# Antibody Fv design against Dopa 4,5-dioxygenase

The binder covers a mostly loop-built surface of Dopa 4,5-dioxygenase from Pezizomycotina, where charged side chains lie among aromatic and aliphatic ones. All structures and binding outcomes here are computed predictions, and none comes from an experiment.

Target sequence: MSDPSLYTYPSPLEGYQNLPALPDERNDDGKSFKNPQTGVKSKAYSEFTSPIDNGVRGGFDVHIYFLQSDEGQTKFAKELWERIRREFPELRIYQPWDKPIGPHYTGMFEVNLFTPEQFGAFVPWLVINRGPLSALVHPNTGDDIRDHSQLATWMGEPLPVNLALLRRFLKSKA

Starting Fv: VH: EVQLVESGGGLVKPGGSLKLSCAASGFTVGNYHMSWVRQTPEKRLEWVAMIRDGESKTYYPDSVKGRFTISRDNAKNTLYLQMSSLRSEDTAMYYCARDSKTVIFDYWGQGTLVTVSS VL: DIQMTQSPASQSASLGESVTITCLASQTIWYDVAWYQQKPGKSPQLLIYAAERLADGVPSRFSGSGSGTKFSFKISSLQAEDFVSYYCQQSYRVPLTFGGGTKLEIK

Computed backbone of the complex, before any changes:
């Protein structure tokens, strides 16, 4: 969908130059590496980091799709939606659409994730419990095209997202 | 029954300060995004502050950033707006609003009037 | 910032007629638009969210539509109590912004 060669990428080591050498030692399993003993956890454990804009919609959106003409998927999706509300009453969750809306070609419903704790609990839970449904996980960075393409993560079969509609709307700005 | 009741409005001179309160009942204020929205004498609606549920992260438009501070006291189930360096253009009816579904204001208080004039 | 351009600013109509109010967003907001009614001396009341969904207890003569940047709000078969003010609002990004309002007047 999006061509990665159209983007430039800073080095993952930007801002980490001139640090002491990493240990070459392995843990007792003989396979995994020991890491530096810094005594400090990453900020990523407590907050979504730049360039994620964790504002009104949260740092990540999760869209759970179902083929609305398929009675079995529709039933499963509505049961999953209810189960999410019972399991995660603190999550922001929206009423299912039984028709295409915005860039989404099928029925879907949406969950917003505001913290790494919410992300870390909900995402693995959804991997196990989503049944036959596909899900899109994307950040909110202010670049809607990239968020729904280059920065998107799919659970299950990836589905088309109407990026042409997105591009048309962005061109129509006054 | 969800209710929001604002108080603390009044007449204040330019450069002055006021602290508005919004007493909430029928729900726990810390479980929702909460906002202050003002309506000018020209009847324009302007969002002026939001505090996110669960955390104390706050958001403001440029017009009030640095002058207004939204906060809440979960033990009192009360939302606050501390206003300082008030200007005549801050004259408005100030509403407290709850967001419970799609970053939308499903419940509003009755408002408290702030008048900034010499 | 996302500007919401609401039109018309005022509209006259008779009982039983239909009216349509329009909001244009300066960039895509998908379907993240709400519509509010405000009676004189009262706070705004939510009528429509997510472009087309009726809030609880709102009569079916009210409807909303649109996606992307253009949104419409329609009142069918106007009642006496409907001749008040209406506002759209985008809920997609901070700063949250409102349309300039539409005052609906009888005659």
């Amino acid at each position: 969908m999006s061509d990665p060669s159209l983007y430039t990428y800073p080095s993952p080591l930007e801002g980490y130059q001139n640090l002491p050498a990493l240990p070459d030692e392995r843990n007792d399993d003989g396979k995994s590496f020991k890491n530096p003993q810094t005594g400090v956890k990453s900020k990523a454990y407590s907050e979504f980091t730049s360039p994620i804009d964790n504002g009104v919609r949260g740092g990540f959106d999760v869209h759970i799709y179902f083929l609305q003409s398929d009675e079995g998927q529709t039933k499963f999706a509505k049961e999953l939606w209810e189960r999410i509300r019972r399991e995660f009453p603190e999550l922001r969750i929206y009423q299912p659409w039984d028709k295409p809306i915005g860039p989404h070609y099928t029925g879907m419903f949406e969950v917003n994730l505001f913290t790494p704790e919410q992300f870390g609990a909900f995402v693995p839970w959804l991997v196990i419990n989503r049944g036959p449904l596909s899900a899109l996980v994307h950040p909110n960075t202010g670049d809607d095209i990239r968020d729904h393409s280059q920065l998107a993560t799919w659970m299950g079969e990836p589905l088309p997202v109407n990026l042409a509609l997105l591009r048309r709307f962005l061109k129509s700005k006054a | 029954e969800v209710q929001l009741v604002e108080s603390g409005g009044g007449l204040v001179k330019p450069g002055g300060s006021l602290k508005l309160s919004c007493a909430a009942s029928g729900f726990t204020v810390g479980n929702y995004h909460m906002s202050w929205v003002r309506q000018t004498p020209e009847k324009r609606l302007e969002w002026v502050a939001m505090i996110r549920d669960g955390e104390s992260k706050t958001y403001y438009p440029d017009s009030v950033k640095g002058r207004f501070t939204i906060s809440r006291d979960n033990a009192k189930n009360t939302l606050y707006l501390q206003m300082s360096s008030l200007r005549s253009e801050d004259t408005a009816m100030y509403y407290c609003a709850r967001d419970s579904k799609t970053v939308i204001f499903d419940y509003w208080g009755q408002g408290t009037l702030v008048t900034v004039s010499s | 910032d996302i500007q919401m351009t609401q039109s018309p600013a005022s509209q006259s109509a008779s009982l039983g007629e239909s009216v349509t109010i329009t909001c244009l967003a300066s960039q895509t907001i998908w379907y993240d638009v709400a519509w509010y009614q405000q009676k004189p001396g009262k706070s705004p009341q939510l009528l429509i969210y997510a472009a087309e969904r009726l809030a609880d207890g709102v009569p079916s003569r009210f409807s909303g539509s649109g996606s992307g940047t253009k949104f419409s709000f329609k009142i069918s078969s106007l009642q006496a109590e409907d001749f008040v003010s209406y506002y759209c609002q985008q809920s997609y990004r901070v700063p949250l912004t409102f349309g300039g309002g539409t005052k609906l007047e009888i005659k």

HC and LC mark the binder's heavy and light chains, each numbered sequentially rather than by an antibody scheme. At the start, the HC faces target N54 to V56, R92, Y94 and F114, while the LC meets target R57, the stretch from Q95 to P103, and D144. Each trial is made on, and compared with, the template: the best design so far.

## Trial 1

HC H33->R, LC D32->E and LC Y49->Q together rank far worse. In the template, HC H33 hydrogen-bonds to target R92 and rests on F114, LC D32 forms a salt bridge with target R57, and LC Y49 hydrogen-bonds to target Q95. The variant cannot be placed reliably. Arginine may repel target R92, but no change is tested alone.

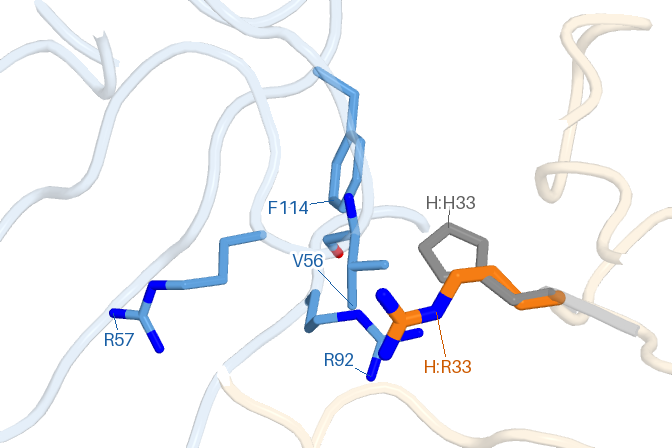
HC H33->R, overlaid on the template's pose near target R92 and F114, with the old side chain gray, the new one orange and target residues blue. Each close-up shows one of several predicted models, with close polar atoms joined by dashes; a bond that most other predictions lack is treated as absent in the text.

## Trial 2

With HC D99->W and LC R53->W, predicted binding is much weaker, and the pose is uncertain. HC D99 normally pairs with target R92, while LC R53 lies against target Q95 and W97 and hydrogen-bonds to the backbone of Q95 and P96. Bulky, uncharged tryptophans probably cannot replace these polar links.

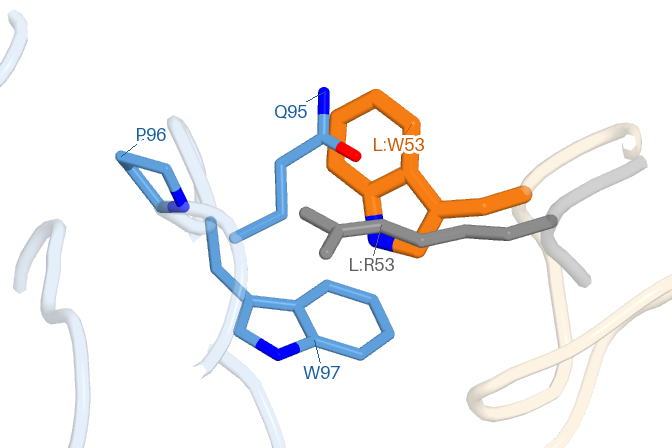
LC R53->W beside target Q95, P96 and W97.

## Trial 3

HC T102->N ranks worse. The threonine in CDR-H3 sits against target Y94, whereas asparagine only grazes Y94 and Q95. A branched, partly nonpolar side chain seems to suit the aromatic ring better than an amide does.

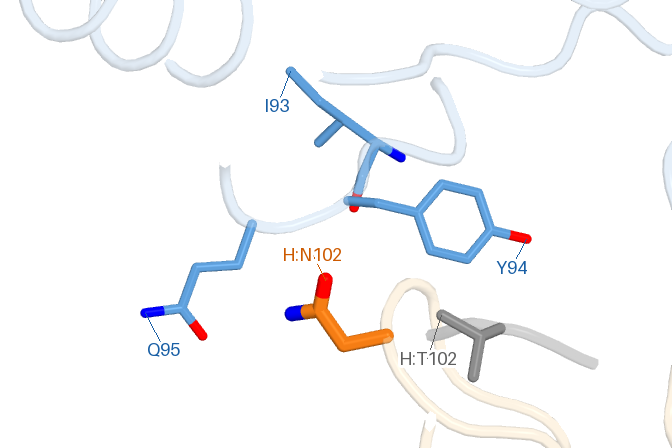
HC T102->N near target Y94 and Q95, with the old binder overlaid on the new pose.

## Trial 4

Combining HC D53->A, HC D99->E and LC Y31->T gives a far worse ranking and no dependable pose. HC D53 only brushes target E90 in the template. The larger risks may be lengthening the acid that pairs with target R92 and removing the LC Y31 ring from target W97 and I101.

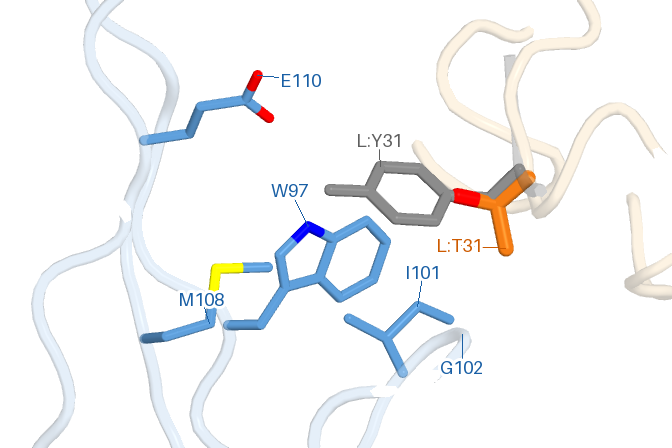
LC Y31->T near target W97 and I101, overlaid on the template's pose.

## Trial 5

The variant with HC M50->Q, HC Y59->R and HC S100->A is predicted to bind much more weakly. In the template, HC M50 touches target V56, HC Y59 covers target G55 and hydrogen-bonds to the N54 backbone, and HC S100 has no consistent partner. The new pose is unresolved, though this small loop may prefer less polar neighbours.

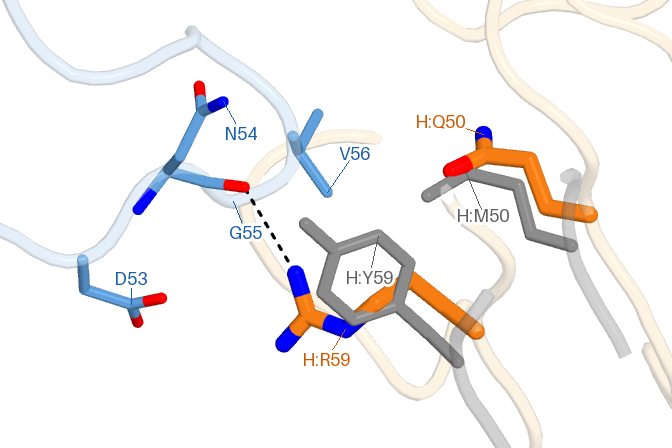
HC Y59->R and HC M50->Q beside target D53 to V56.

## Trial 6

LC D32->G, LC Y92->H and LC R93->F rank far worse as a set. The original residues supply a salt bridge and ring contact to target R57, plus hydrogen bonds to target D144 and the G142 backbone. Without a trustworthy pose, it is unclear which replacement matters.

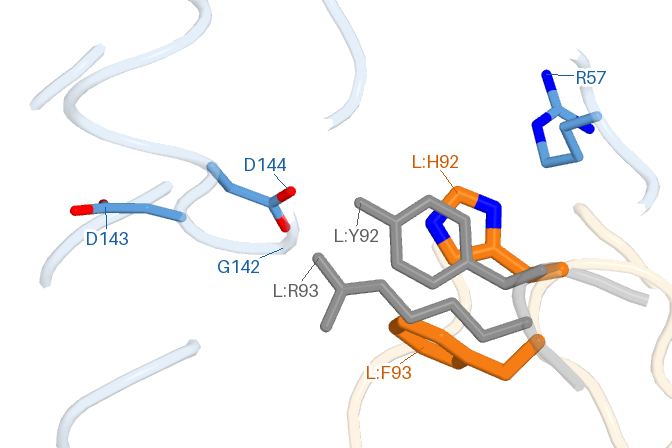
LC Y92->H and LC R93->F near target R57, G142 and D144.

## Trial 7

Pairing HC H33->F with HC V103->M leads to much weaker predicted binding and an uncertain placement. Phenylalanine cannot keep the histidine's hydrogen bond to target R92, and methionine may be too long where valine meets target V56. Either could contribute.

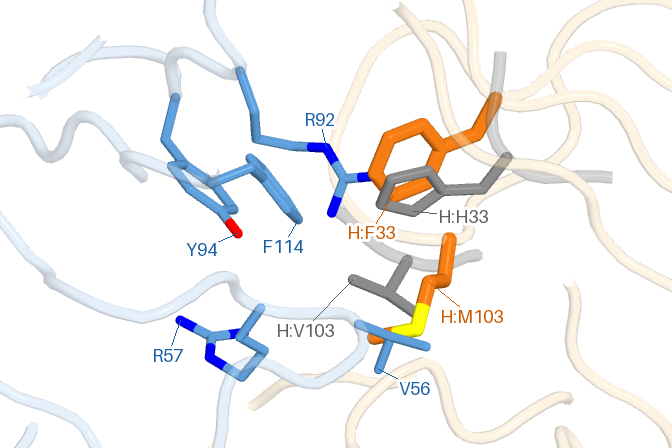
HC H33->F and HC V103->M near target V56, R92 and F114.

## Trial 8

LC L96->F ranks worse. Leucine in CDR-L3 hardly reaches target V56, while phenylalanine makes firm contact with it. The added contact does not explain the drop, although the ring might crowd neighbouring binder residues.

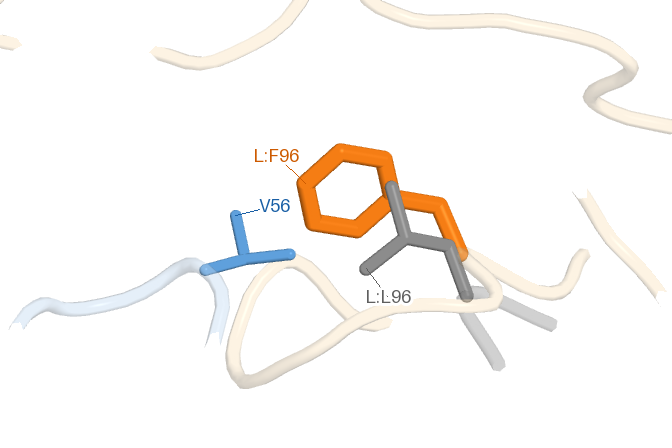
LC L96->F beside target V56.

## Trial 9

HC H33->W, HC Y59->F and HC V103->P together rank better, and all enter the template. HC W33 gives up the histidine's hydrogen bond to target R92 but spreads across G55, V56, R92 and F114. HC F59 loses the hydrogen bond to the target N54 backbone and lies on D53 and G55. HC P103 lightly touches target R92, where valine contacted V56. LC Y92 also loses its hydrogen bond to target D144.

The broad indole plausibly fills this patch better, but its share of the gain is not isolated.

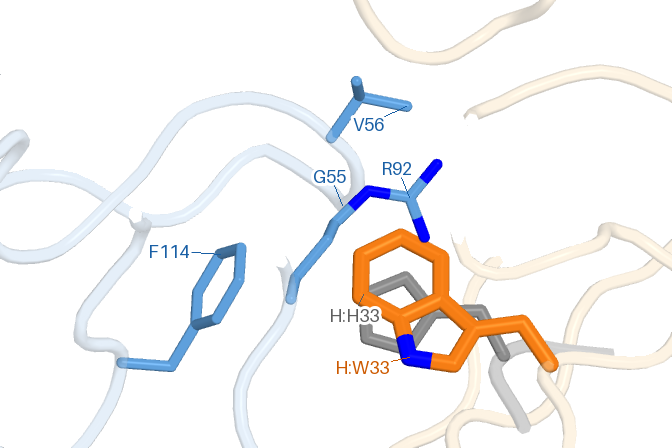
HC H33->W among target G55, V56, R92 and F114.

## Trial 10

After HC G54->D, the design is predicted to bind far more weakly. Neither residue holds a steady target contact. Elsewhere, HC R52 and HC K57 lose their salt bridges to target D53, and HC M50 leaves target G55. New LC links to target Q95 and D144 evidently do not compensate. Glycine may permit a CDR-H2 shape that aspartate disturbs.

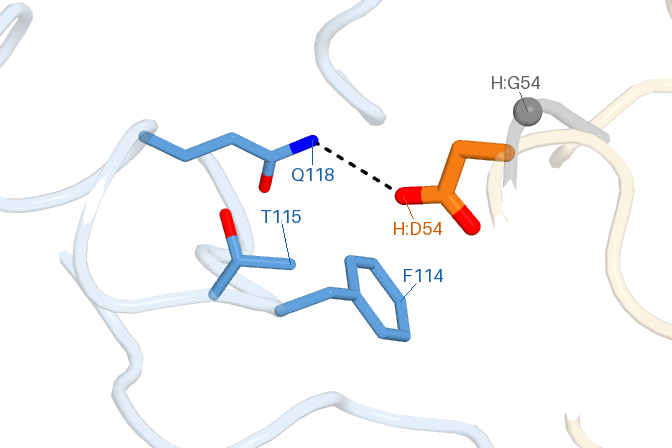
HC G54->D near target F114, T115 and Q118.

## Trial 11

LC D32->L with LC S91->T ranks worse. Leucine still touches target R57 but cannot form the aspartate's salt bridge, and LC T91 loses the serine's faint contact with target V56. LC Y92 regains its hydrogen bond to target D144. The missing charge pair is a likely cost, though it is not tested separately.

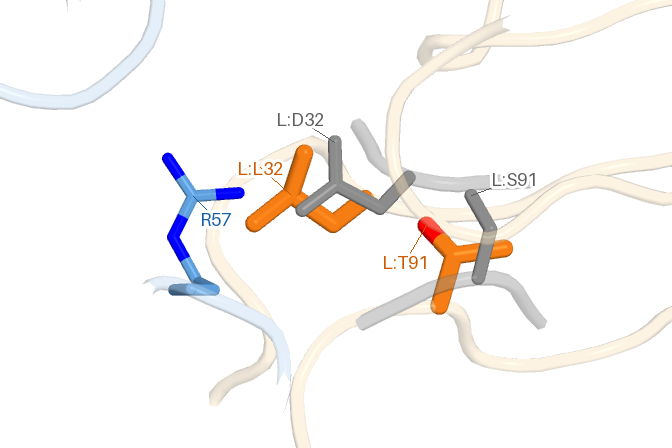
LC D32->L and LC S91->T near target R57.

## Trial 12

HC F59->Y, HC P103->G and LC R53->Y yield a far worse ranking, with no credible pose. The first restores the starting residue beside target G55, and the second may loosen CDR-H3 near target R92. The third removes the arginine that grips the backbone of target Q95 and P96, a possible weakness shared with trial 2.

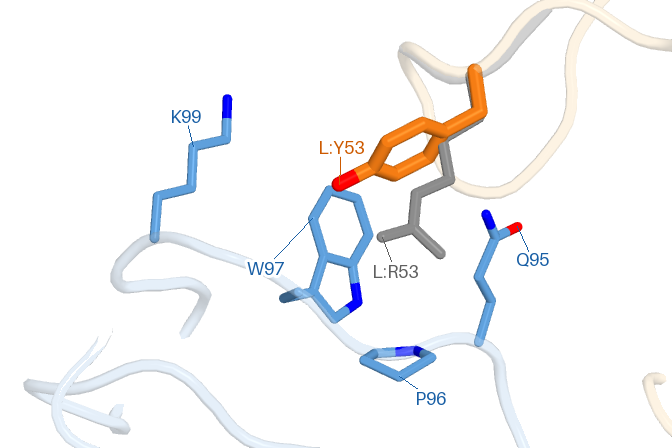
LC R53->Y near target Q95, P96 and W97, overlaid on the template's pose.

## Trial 13

With HC F59->W and LC Y49->T, predicted binding is weaker. Tryptophan only skims target G55, where phenylalanine covers both D53 and G55, and threonine loses the tyrosine's hydrogen bond to target Q95. HC R52, HC M50 and LC V94 also lose links to target D53, G55 and N54, respectively. Hydrogen bonds gained at target R92 and D144 apparently cannot offset these losses.

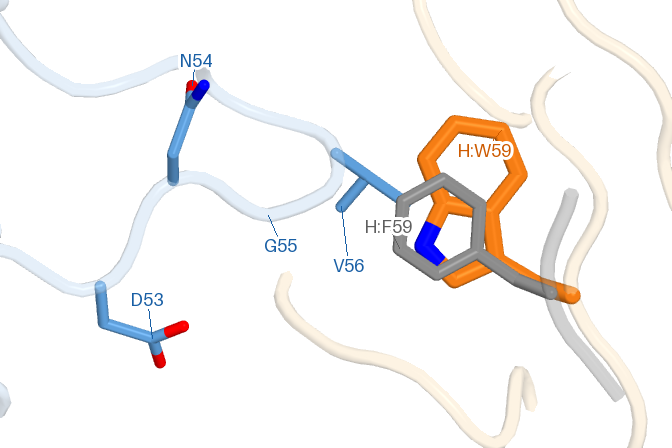
HC F59->W beside target D53 to V56.

## Trial 14

LC S91->T plus LC Y92->R ranks better, and both are carried forward. Position 91 keeps its slight touch on target V56. LC R92 sits close to the like charge of target R57, where tyrosine only grazed V56, R57 and D144, so the direct contacts do not explain the gain. It may come from CDR-L1, where LC W30 now reaches target D144 and LC Y31 meets target G102.

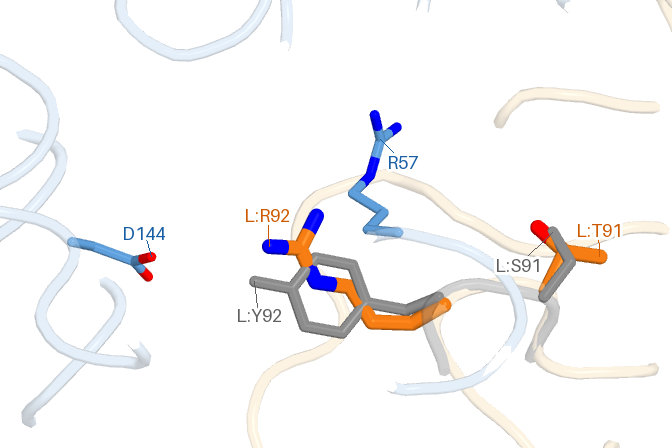
LC Y92->R and LC S91->T near target R57 and D144.

## Trial 15

HC D53->S is predicted to bind more tightly and joins the template. Aspartate only brushes target P89 and E90, whereas serine hydrogen-bonds to the E90 backbone. Removing a negative charge beside this glutamate may let the loops approach: HC N31 now contacts target P89, HC E55 contacts target T115, and HC D99 adds a backbone hydrogen bond to target R92.

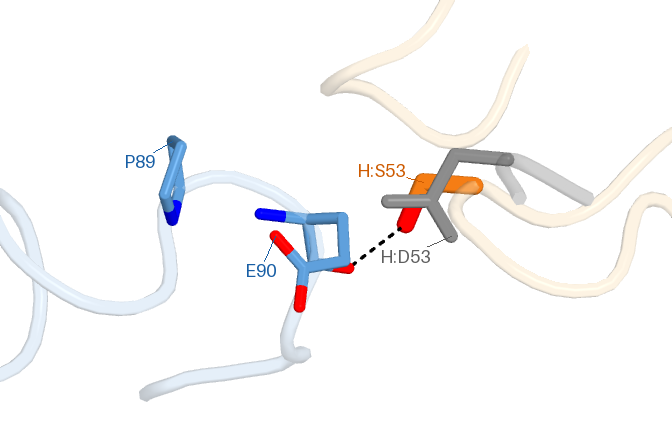
HC D53->S beside target P89 and E90.

## Final design

The best design, from trial 15, ranks far better than the start and has a confidently predicted interface. It carries HC H33->W, D53->S, Y59->F and V103->P, with LC S91->T and Y92->R.

Final Fv: VH: EVQLVESGGGLVKPGGSLKLSCAASGFTVGNYWMSWVRQTPEKRLEWVAMIRSGESKTFYPDSVKGRFTISRDNAKNTLYLQMSSLRSEDTAMYYCARDSKTPIFDYWGQGTLVTVSS VL: DIQMTQSPASQSASLGESVTITCLASQTIWYDVAWYQQKPGKSPQLLIYAAERLADGVPSRFSGSGSGTKFSFKISSLQAEDFVSYYCQQTRRVPLTFGGGTKLEIK

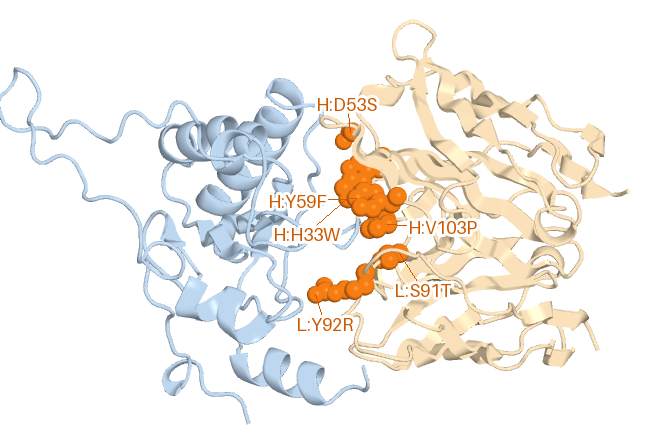
The whole final complex, with the target pale blue, the binder pale orange and side chains that differ from the start as orange spheres.

## What this target wants

On the HC, the predictions favor a broad aromatic at 33 over target V56, R92 and F114, and phenylalanine at 59 on target D53 and G55, adopted together with proline at 103. Charges are matched: HC D99 pairs with target R92, and HC R52 and K57 with target D53. Single changes support a small hydroxyl side chain at HC 53, glycine at HC 54 and threonine at HC 102.

On the LC, the favored design keeps W30 against target P103, H148, L166 and F169, and Y31 against target I101. LC Y49 and R53 hydrogen-bond to target Q95, while LC E52 pairs with target K99. Every variant replacing HC D99, LC D32, LC Y49 or LC R53 ranks worse, though always with other changes present.

The predictions disfavor acids at HC 53 and 54, asparagine at HC 102 and phenylalanine at LC 96. They also caution against chasing one contact at the expense of the target D53 to G55 loop: the LC Y92 hydrogen bond to target D144 returns only in variants that rank worse.